# Reshaping a three-helix minibinder against TusB

The target is tRNA 2-thiouridine synthesizing protein B (TusB) from Lonepinella; the sequence shown may be one domain of it. TusB belongs to a sulfur-relay system that helps modify the wobble uridine of certain tRNAs.

Target sequence: MLYTFSNAQYSATELQRYFAQLTEQDAVVLWGDGVLLMVKQVALLQHVKKGYVMQEDLIARHLQQHPNLTLLKDHIQPINMTQFVTLTEQYSPQFAL

The site brings together several pieces of the target's surface. Strand residues Met1, Tyr3 and Phe95 offer greasy and aromatic surface, and Asp26 adds a negative charge. Helices supply Arg17, Tyr18 and Gln21 on one side, and Met81, Phe84, Val85, Thr88 and Glu89 on another. Loops contribute Ser6, Trp31, Ser92 and Pro93. A binder therefore meets oily patches interrupted by polar and charged groups.

The binder is a 73-residue minibinder with three helices, and its starting model has no settled placement on the target.

Starting binder: MSKSVREKILKFLRRFQKNGFSPSEIYQNLRKTLEKYEKAAKSPSMSEEEKKALKKIEEPVKEMLKIIEKELQ

Here is the predicted structure of the unmutated complex.
């Protein structure tokens, strides 16, 4: 499964429901406004083994040098659009949240 | 869509339902995501290669929407 997060705000209940379903065969992509989870949800993302964030969406929000990217270096890696396509093929099906 | 892909999607929908997600909730989220992809594809700053990549990302979402629509009937 590929879980894609694109909204700026999620409730704590929503996030717990979504992350509780993650298995080691699943991956997480943060894109659009969903890149704000990297800022807001460090503790939750530290439990993610296969996490990705759209670099273009970080740059658009001036987040590409945010210190949380260093804190999360083993959990979230920046990707481009071509890598995003590859992930949607590798972790099928996609669930957008 | 092949029967194998449909069976995979139905299996994952049942896993979501088992964890408290409704089919309607999943449907609305997928629709919102498809709208975001379509809006992004219209951006003048996006290259033709990037627009093609977005269309490949959209296809699985559209297929899943069709399956969920049938399950909601």
């Amino acid at each position: 499964m590929l879980y894609t997060f694109s909204n700026a705000q999620y409730s704590a209940t929503e996030l717990q429901r979504y992350f509780a379903q993650l298995t080691e065969q699943d991956a997480v992509v943060l894109w659009g406004d969903g890149v704000l989870l990297m800022v807001k949800q460090v503790a939750l993302l530290q439990h993610v083994k296969k996490g990705y964030v759209m670099q273009e969406d970080l740059i658009a929000r001036h987040l590409q040098q945010h210190p949380n990217l260093t804190l999360l270096k083993d959990h979230i890696q920046p990707i481009n659009m071509t890598q995003f396509v590859t992930l949607t093929e590798q972790y099928s099906p996609q669930f957008a949240l | 869509m092949s029967k194998s892909v449909r069976e995979k999607i139905l299996k994952f929908l049942r896993r979501f339902q088992k964890n408290g997600f409704s089919p309607s909730e999943i449907y609305q989220n997928l629709r919102k995501t498809l709208e975001k992809y379509e809006k992004a594809a219209k951006s003048p700053s996006m290259s033709e290669e990037e627009k093609k990549a977005l269309k490949k990302i959209e296809e699985p979402v559209k297929e899943m929407l069709k399956i969920i629509e049938k399950e909601l009937q």

Structures and binding effects alike are computed estimates here, and only experiments could confirm them. Each variant below is compared with the reference, meaning the best design so far.

## F12L, K36E and E50D

Carrying F12L, K36E and E50D, the complex with the target is predicted to be far more stable than the reference, so this variant becomes the new reference. The starting model gives no reliable contacts to compare, but the new side chains have clear partners. On binder helix 1, Leu12 rests against target Pro93. On helix 2, Glu36 hydrogen-bonds to target Ser6 and lies against target Trp31. On helix 3, Asp50 touches target Met81. Swapping lysine for glutamate at 36 reverses the charge, and the acid probably suits the serine's hydroxyl. The three substitutions arrive together, so their shares in the gain are unknown.

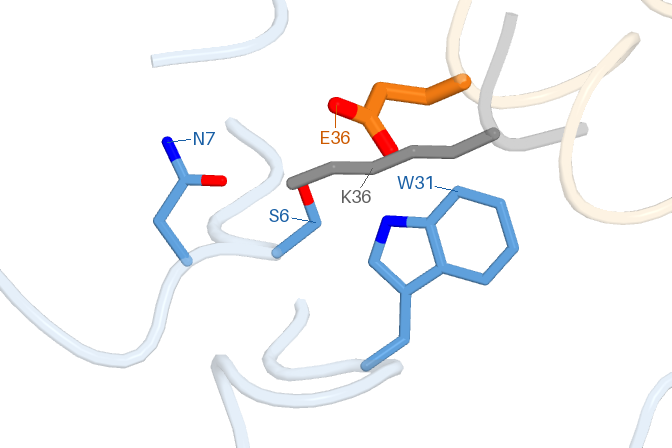
Close-up of K36E with target residues Ser6, Trp31 and Asn7 in blue, the old side chain in gray and the new one in orange. The close-ups each come from a single predicted structure, whose polar contacts are dashed; the text counts only contacts that most of the models share.

## K32Q, A40K and L54F

In the K32Q, A40K and L54F variant, the bond with the target is predicted to be far weaker than in the reference, which stays in place. On binder helix 2, Lys32 lies along target Ala96 and hydrogen-bonds to the backbone of target Leu97; Gln32 keeps only the first contact. Lys40 still touches target Trp31 and adds salt bridges to target Glu56 and Asp57. On helix 3, Phe54 reaches target Trp31 and Phe84 as well as the Met81 that Leu54 already touched. Elsewhere, binder Ile57 loses target Phe84 and Val85. The lost lysine hydrogen bond may matter, but the trio cannot be separated. New contacts alone evidently do not guarantee a better prediction.

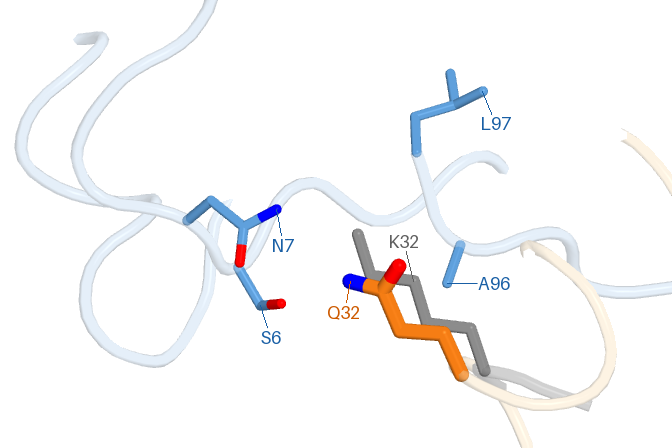
Close-up of K32Q, with target residues Ser6, Asn7, Ala96 and Leu97.

## F16Q

After F16Q, the binder is expected to show a gain in affinity over the reference, and it takes over as the reference. Position 16 is on binder helix 1, where Phe16 presses against target Met1 and Phe95. Gln16 keeps Phe95, gives up Met1, and forms hydrogen bonds to target Tyr3 and Gln21. This is a single substitution, so the predicted gain belongs to it. A polar side chain probably suits this spot because polar partners sit beside the aromatic ring. The gain comes despite the loss of a salt bridge between binder Glu25 and target Arg17.

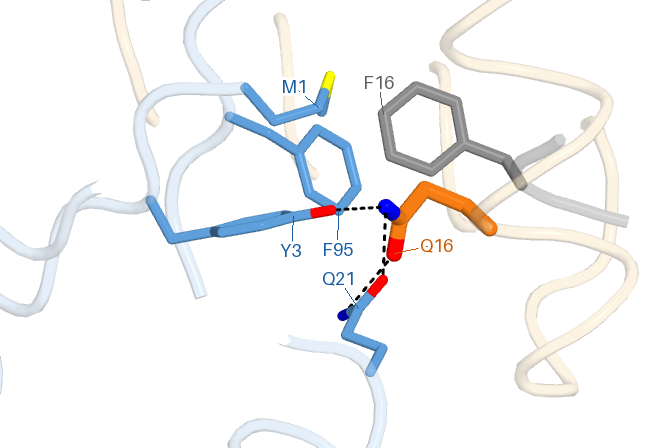
Close-up of F16Q, with target residues Met1, Tyr3, Gln21 and Phe95.

## F21M, V61I and K66V

It would seem from the model that F21M, V61I and K66V together leave affinity for the target about where it was, and the reference is kept. Phe21, in the loop after binder helix 1, touches target Arg17, Tyr18, Phe95 and Leu97; Met21 retains only Phe95. On helix 3, Ile61 stays against target Gln94 just as Val61 did, while residue 66 has no steady target contact before or after. The smaller contact set at 21 has no visible cost in this combination, though one substitution could be masking another.

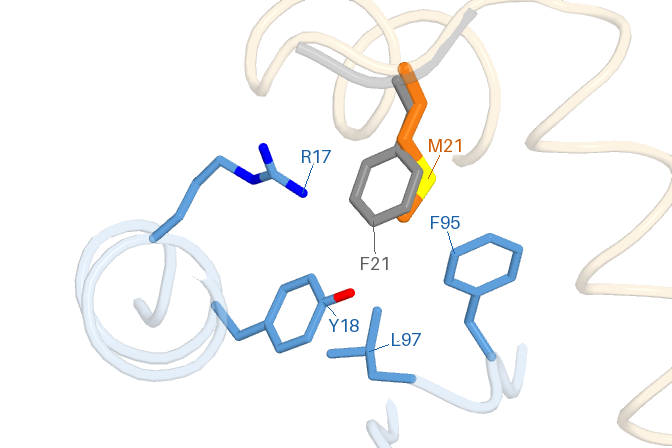
Close-up of F21M, with target residues Arg17, Tyr18, Phe95 and Leu97.

## R15S, N19H and L54Y

In the R15S, N19H and L54Y variant, the binder's predicted hold on the target is much weaker, and the reference stands. On binder helix 1, Arg15 forms a salt bridge with target Asp26, hydrogen-bonds to the backbone of target Gln21 and covers Met1. Ser15 has no steady target contact. Asn19 hydrogen-bonds through its side chain to the backbone of target Arg17; with His19, the binder's own backbone bonds to target Gln21 instead. On helix 3, Tyr54 adds target Trp31 to Leu54's contact with Met81. Losing the positive charge opposite Asp26 is a likely contributor, although the three changes are not tested apart.

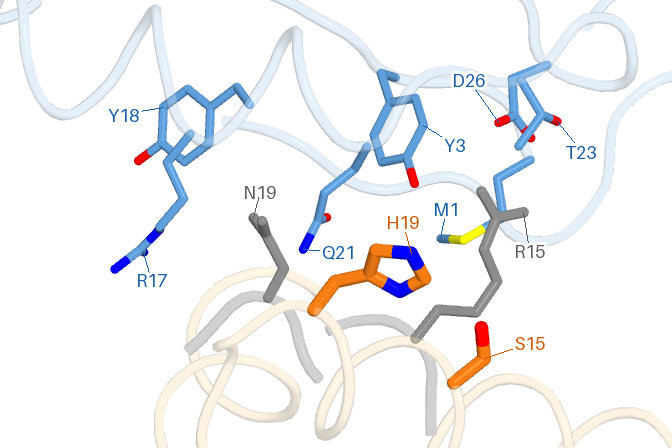
Close-up of N19H and R15S, with target residues Met1, Tyr3, Arg17, Tyr18, Gln21, Thr23 and Asp26.

## K11E, L12E and Y37W

Carrying K11E, L12E and Y37W, the complex with the target is predicted to be far less stable than the reference, which remains unchanged. On binder helix 1, Lys11 hydrogen-bonds to the backbone of target Ser92 and lies on Pro93; Glu11 does neither. Glu12 keeps Leu12's neighbors, target Met1 and Phe95, and adds a hydrogen bond to Tyr3. On helix 2, Tyr37 touches target Trp31, Phe84 and Gln94, with a hydrogen bond to Gln94, whereas Trp37 keeps only Trp31. The whole binder also shifts. A charged acid among greasy neighbors at 12 is probably unfavorable, but the blame cannot be divided among the three.

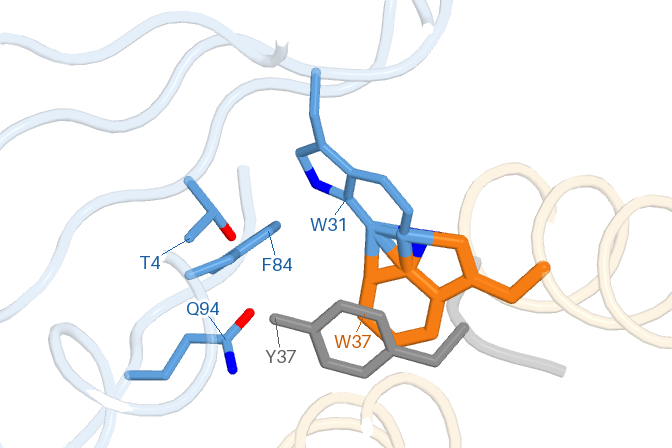
Close-up of Y37W, with target residues Thr4, Trp31, Phe84 and Gln94.

## L12M, F21M and A53T

In the L12M, F21M and A53T variant, the bond with the target is predicted to be far weaker than in the reference, and nothing is carried forward. Met12 keeps target Met1 and Phe95 and gains Pro93. Met21 holds target Tyr18 and Phe95 but leaves Arg17 and Leu97. On binder helix 3, Thr53 keeps Ala53's contact with target Met81 and adds Val85. Elsewhere, binder Lys8 loses target Pro93, and binder Asp50 comes near target Glu56, a like charge. These contacts do not account for so large a predicted loss.

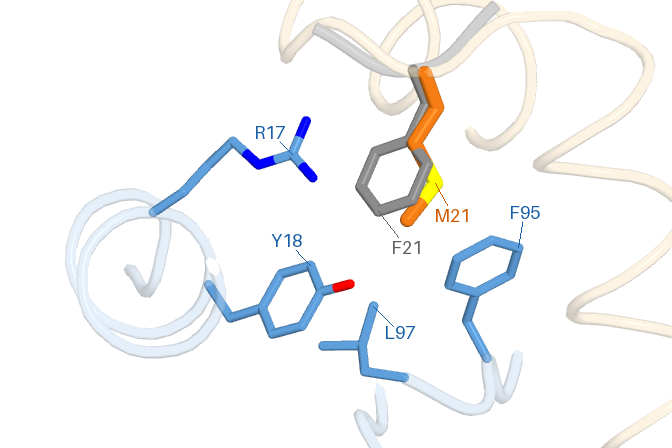
Close-up of F21M, as modelled alongside L12M and A53T, with target residues Arg17, Tyr18, Phe95 and Leu97.

## K51R

After K51R, the binder is expected to show near parity in affinity with the reference, which is retained. Residue 51 is on binder helix 3, and neither lysine nor arginine makes a steady target contact there. The positive charge is also preserved, so a flat result is unsurprising. Binder Asp50 again sits near the like charge of target Glu56, with no clear predicted penalty.

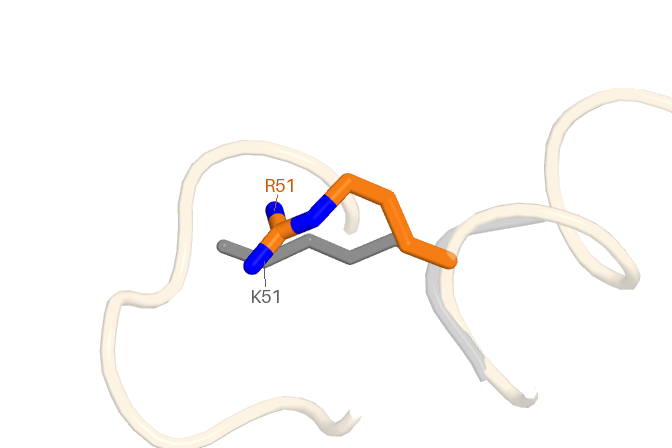
Close-up of K51R, where no target residue is close enough to be drawn.

## F21M and E35R

It would seem from the model that F21M and E35R together leave affinity for the target higher, and this variant becomes the reference. Met21 touches target Tyr18 and Phe95, giving up Phe21's contacts with Arg17 and Leu97. Residue 35, on binder helix 2, has no steady target contact as either glutamate or arginine. The contacts therefore do not explain the gain, and the pair leaves open which substitution provides it. Methionine does at least keep a flexible, greasy side chain beside the two aromatic residues.

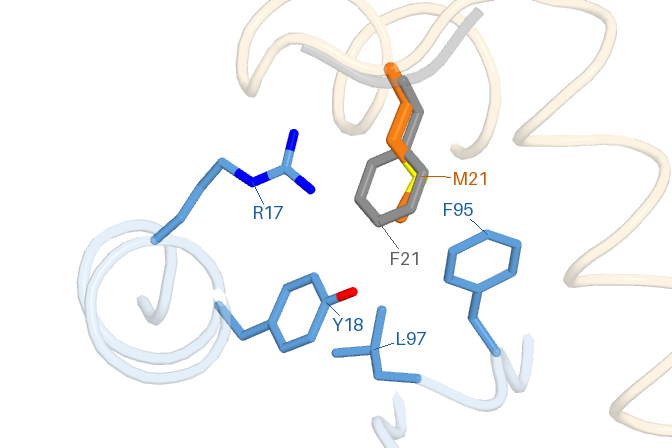
Close-up of F21M, as modelled alongside E35R, with target residues Arg17, Tyr18, Phe95 and Leu97.

## A53T, E58I and P60I

In the A53T, E58I and P60I variant, the binder's predicted hold on the target is stronger, and the reference moves to this design. All three positions are on binder helix 3. Ala53 only grazes target Met81 and Val85, while Thr53 settles against Val85 and Glu89. Ile58 has no steady target contact, like the glutamate before it, and Ile60 gives up Pro60's faint touch on Gln94. Elsewhere, binder Lys32 gains hydrogen bonds to target Ser6 and Asn7, and binder Tyr37 reaches Thr88, while several contacts with Met81 disappear. Threonine's larger side chain may help fill the space at 53, but the gain belongs to the group.

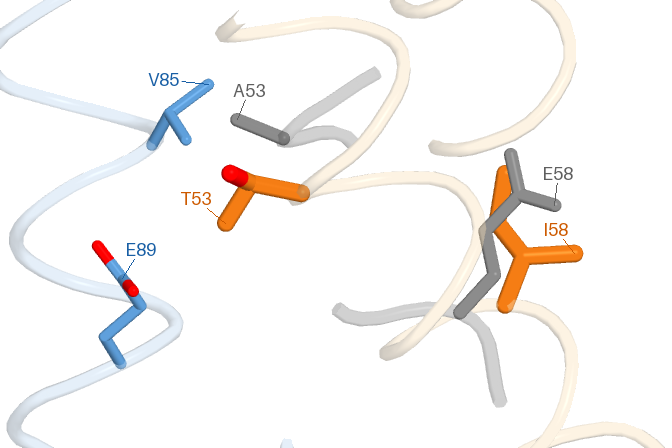
Close-up of A53T and E58I, with the old binder laid onto the new pose and target residues Val85 and Glu89 drawn.

## L13I

Carrying L13I, the complex with the target is predicted to be about as stable as the reference, which is kept. Residue 13 is on binder helix 1 but has no steady target contact in either form. Leucine and isoleucine are also alike in size and greasiness, so little change at the interface would be expected.

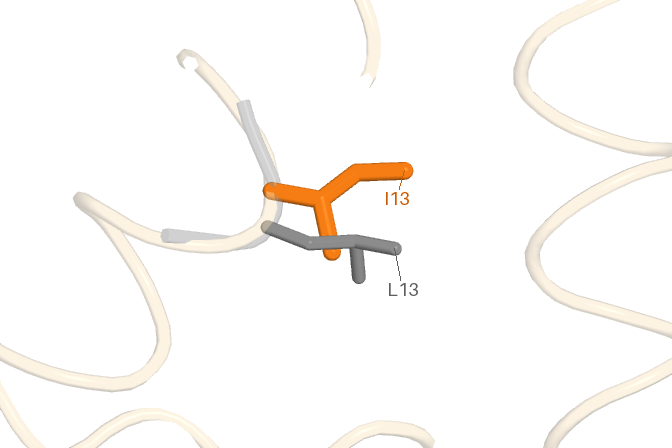
Close-up of L13I, where no target residue is close enough to be drawn.

## K56R, I57V and V61I

In the K56R, I57V and V61I variant, the bond with the target is predicted to be about as strong as in the reference, which does not change. On binder helix 3, Ile57 touches target Thr88 and Gln94; the shorter Val57 keeps only Gln94. Ile61 makes a firmer contact with that same Gln94 than Val61 does. Residue 56 keeps its positive charge and has no steady target contact. The small loss at 57 and small gain at 61 may offset each other, though this variant cannot show it.

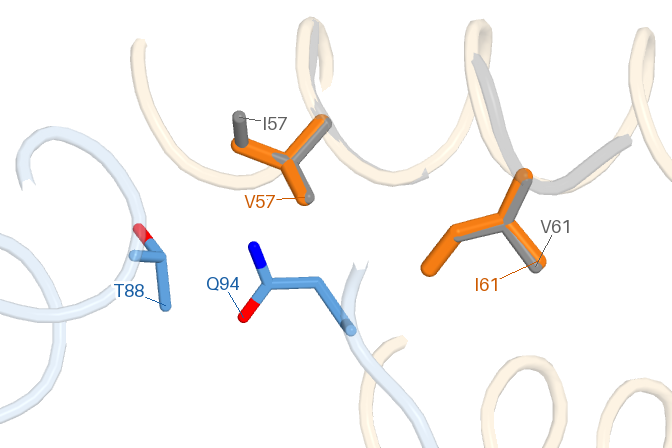
Close-up of I57V and V61I, with target residues Thr88 and Gln94.

## M46I, K55E and E59K

After M46I, K55E and E59K, the binder is expected to show rough parity in affinity with the reference, which stays. Met46, in the loop before binder helix 3, touches target Val85; Ile46 touches Met81 instead. One greasy contact replaces another, and binder Leu54 picks up Val85. Residues 55 and 59 exchange opposite charges without either making a steady target contact, so the binder's net charge is unchanged.

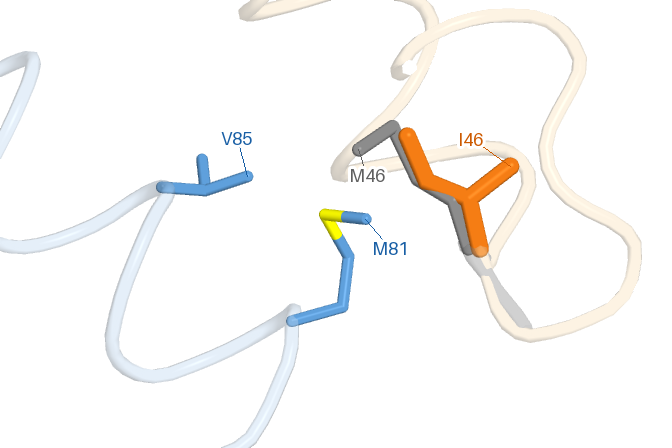
Close-up of M46I, with target residues Met81 and Val85.

## I57V

It would seem from the model that I57V leaves affinity for the target about where it was, and the reference is retained. Tested alone, Val57 keeps both of Ile57's contacts, target Thr88 and Gln94. The two side chains are both greasy and differ little in size, which fits the flat prediction. At this position on helix 3, valine is evidently a tolerable replacement.

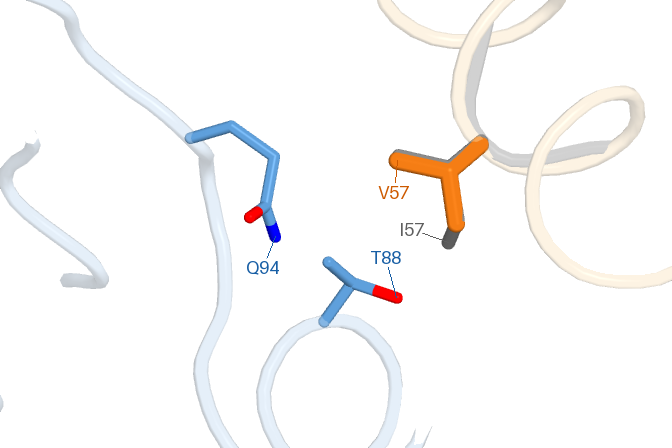
Close-up of I57V as a single substitution, with target residues Thr88 and Gln94.

## K8R, T33H and S45V

In the K8R, T33H and S45V variant, the binder's predicted hold on the target is much weaker, and the reference stands. The binder adopts a different pose. On helix 1, Arg8 leaves target Pro93 for Val85, Thr86 and Glu89, including a salt bridge to Glu89. On helix 2, Thr33 hydrogen-bonds to the backbone of target Ala96 and touches Gln94; His33 meets Trp31 instead. In the loop before helix 3, Ser45 hydrogen-bonds to target Glu56, a bond that greasy Val45 cannot replace. Lost polar contacts may contribute, but the new pose prevents any assignment to one substitution.

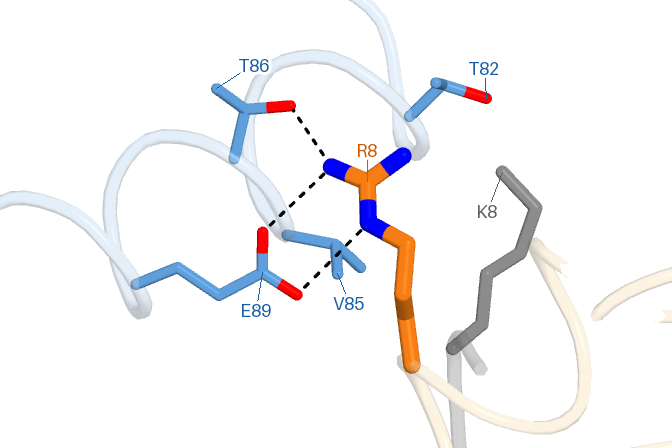
Close-up of K8R, with the old binder laid onto the new pose and target residues Thr82, Val85, Thr86 and Glu89 drawn.

## K11R, I26E and K32I

Carrying K11R, I26E and K32I, the complex with the target is predicted to be far less stable than the reference, which is kept. The pose again differs. Arg11 loses Lys11's hydrogen bond to the backbone of target Ser92 and its contacts with Met1 and Pro93. On binder helix 2, Ile26 rests on target Phe95, but Glu26 has no steady target contact. Lys32 hydrogen-bonds to target Ser6, Asn7 and the backbone of Leu97; Ile32 keeps only the contact with Ala96. An oily side chain cannot replace those hydrogen bonds, a plausible part of a loss shared by three changes.

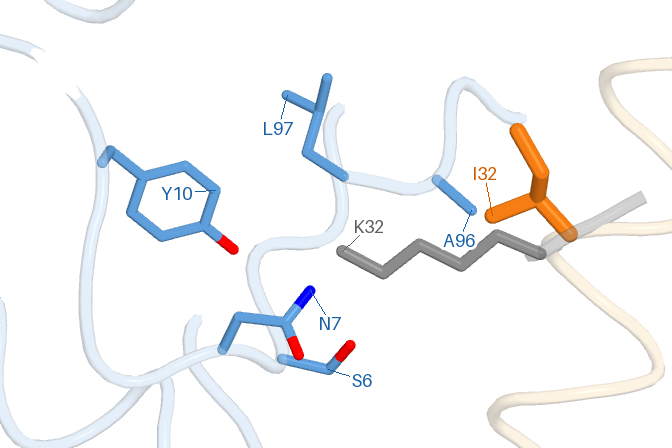
Close-up of K32I, with target residues Ser6, Asn7, Tyr10, Ala96 and Leu97.

## K11A, T53S and I57L

In the K11A, T53S and I57L variant, the bond with the target is predicted to be far weaker than in the reference, which remains the best design. Ala11 is too short to restore Lys11's contacts with target Met1, Pro93 and the Ser92 backbone. On binder helix 3, Ser53 merely grazes target Val85 and Glu89, where Thr53 sits firmly. Leu57 keeps target Thr88 but loses Gln94. All three positions lose contact, probably because two side chains are shorter and one is differently shaped, yet their separate costs remain unknown.

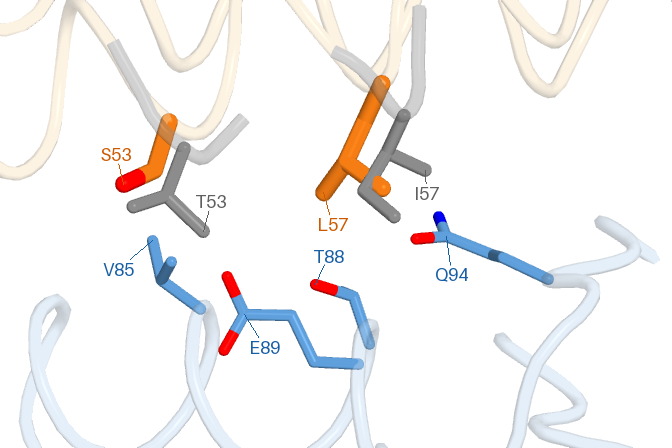
Close-up of I57L and T53S, with target residues Val85, Thr88, Glu89 and Gln94.

## The final design

The best design overall is the one reached with A53T, E58I and P60I. It also carries F12L, K36E, E50D, F16Q, F21M and E35R, and it is predicted to bind far better than the starting binder.

Final binder: MSKSVREKILKLLRRQQKNGMSPSEIYQNLRKTLREYEKAAKSPSMSEEDKKTLKKIIEIVKEMLKIIEKELQ

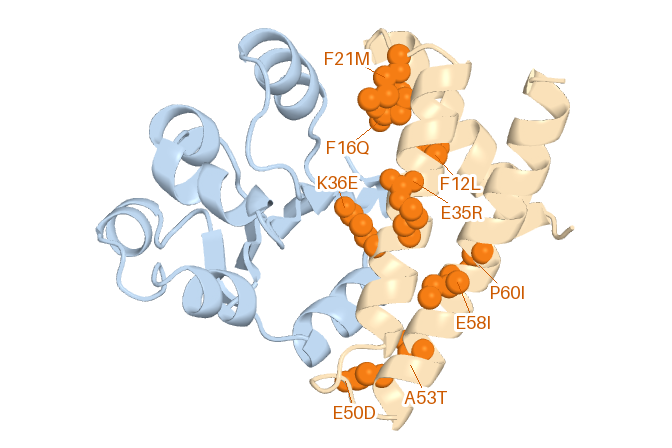
The whole final complex, with the target in pale blue, the binder in pale orange and the side chains that differ from the start shown as orange spheres.

## What this target wants from a binder

The predictions favor a helix 1 that mixes greasy, polar and positively charged side chains. Leu12 covers target Met1 and Phe95, while Gln16 reaches Tyr3 and Gln21 beside that ring. F16Q is the clearest lesson, because its gain is seen in isolation. Arg15 suits target Asp26, and Lys11 reaches the Ser92 backbone. Glutamate, arginine and alanine at 11 all appear in much weaker variants, though always with other substitutions.

Helix 2 is favored with Ile26 against target Phe95, Lys32 and Thr33 bonding along the target's C-terminal end, Glu36 at Ser6 and Tyr37 among Trp31, Phe84, Thr88 and Gln94. Replacing Lys32 with glutamine or isoleucine accompanies large predicted losses, again in company.

Helix 3 calls for modest side chains that fit the target helix bearing Val85 and Thr88. Thr53 belongs to the best design but also appears in one much weaker trio, so its value is not settled. At 57, valine alone is tolerated, while leucine is seen only in a losing combination. Met21, in the loop between helices 1 and 2, has similarly mixed evidence.

The predictions advise against giving up polar partners for bulk or grease, putting an acid at 12 or 26, or judging a substitution by its number of contacts. Positions that do not touch the target, such as 13 and 51, tolerate similar replacements with little predicted effect. Testing the grouped substitutions one at a time would show which of these lessons hold.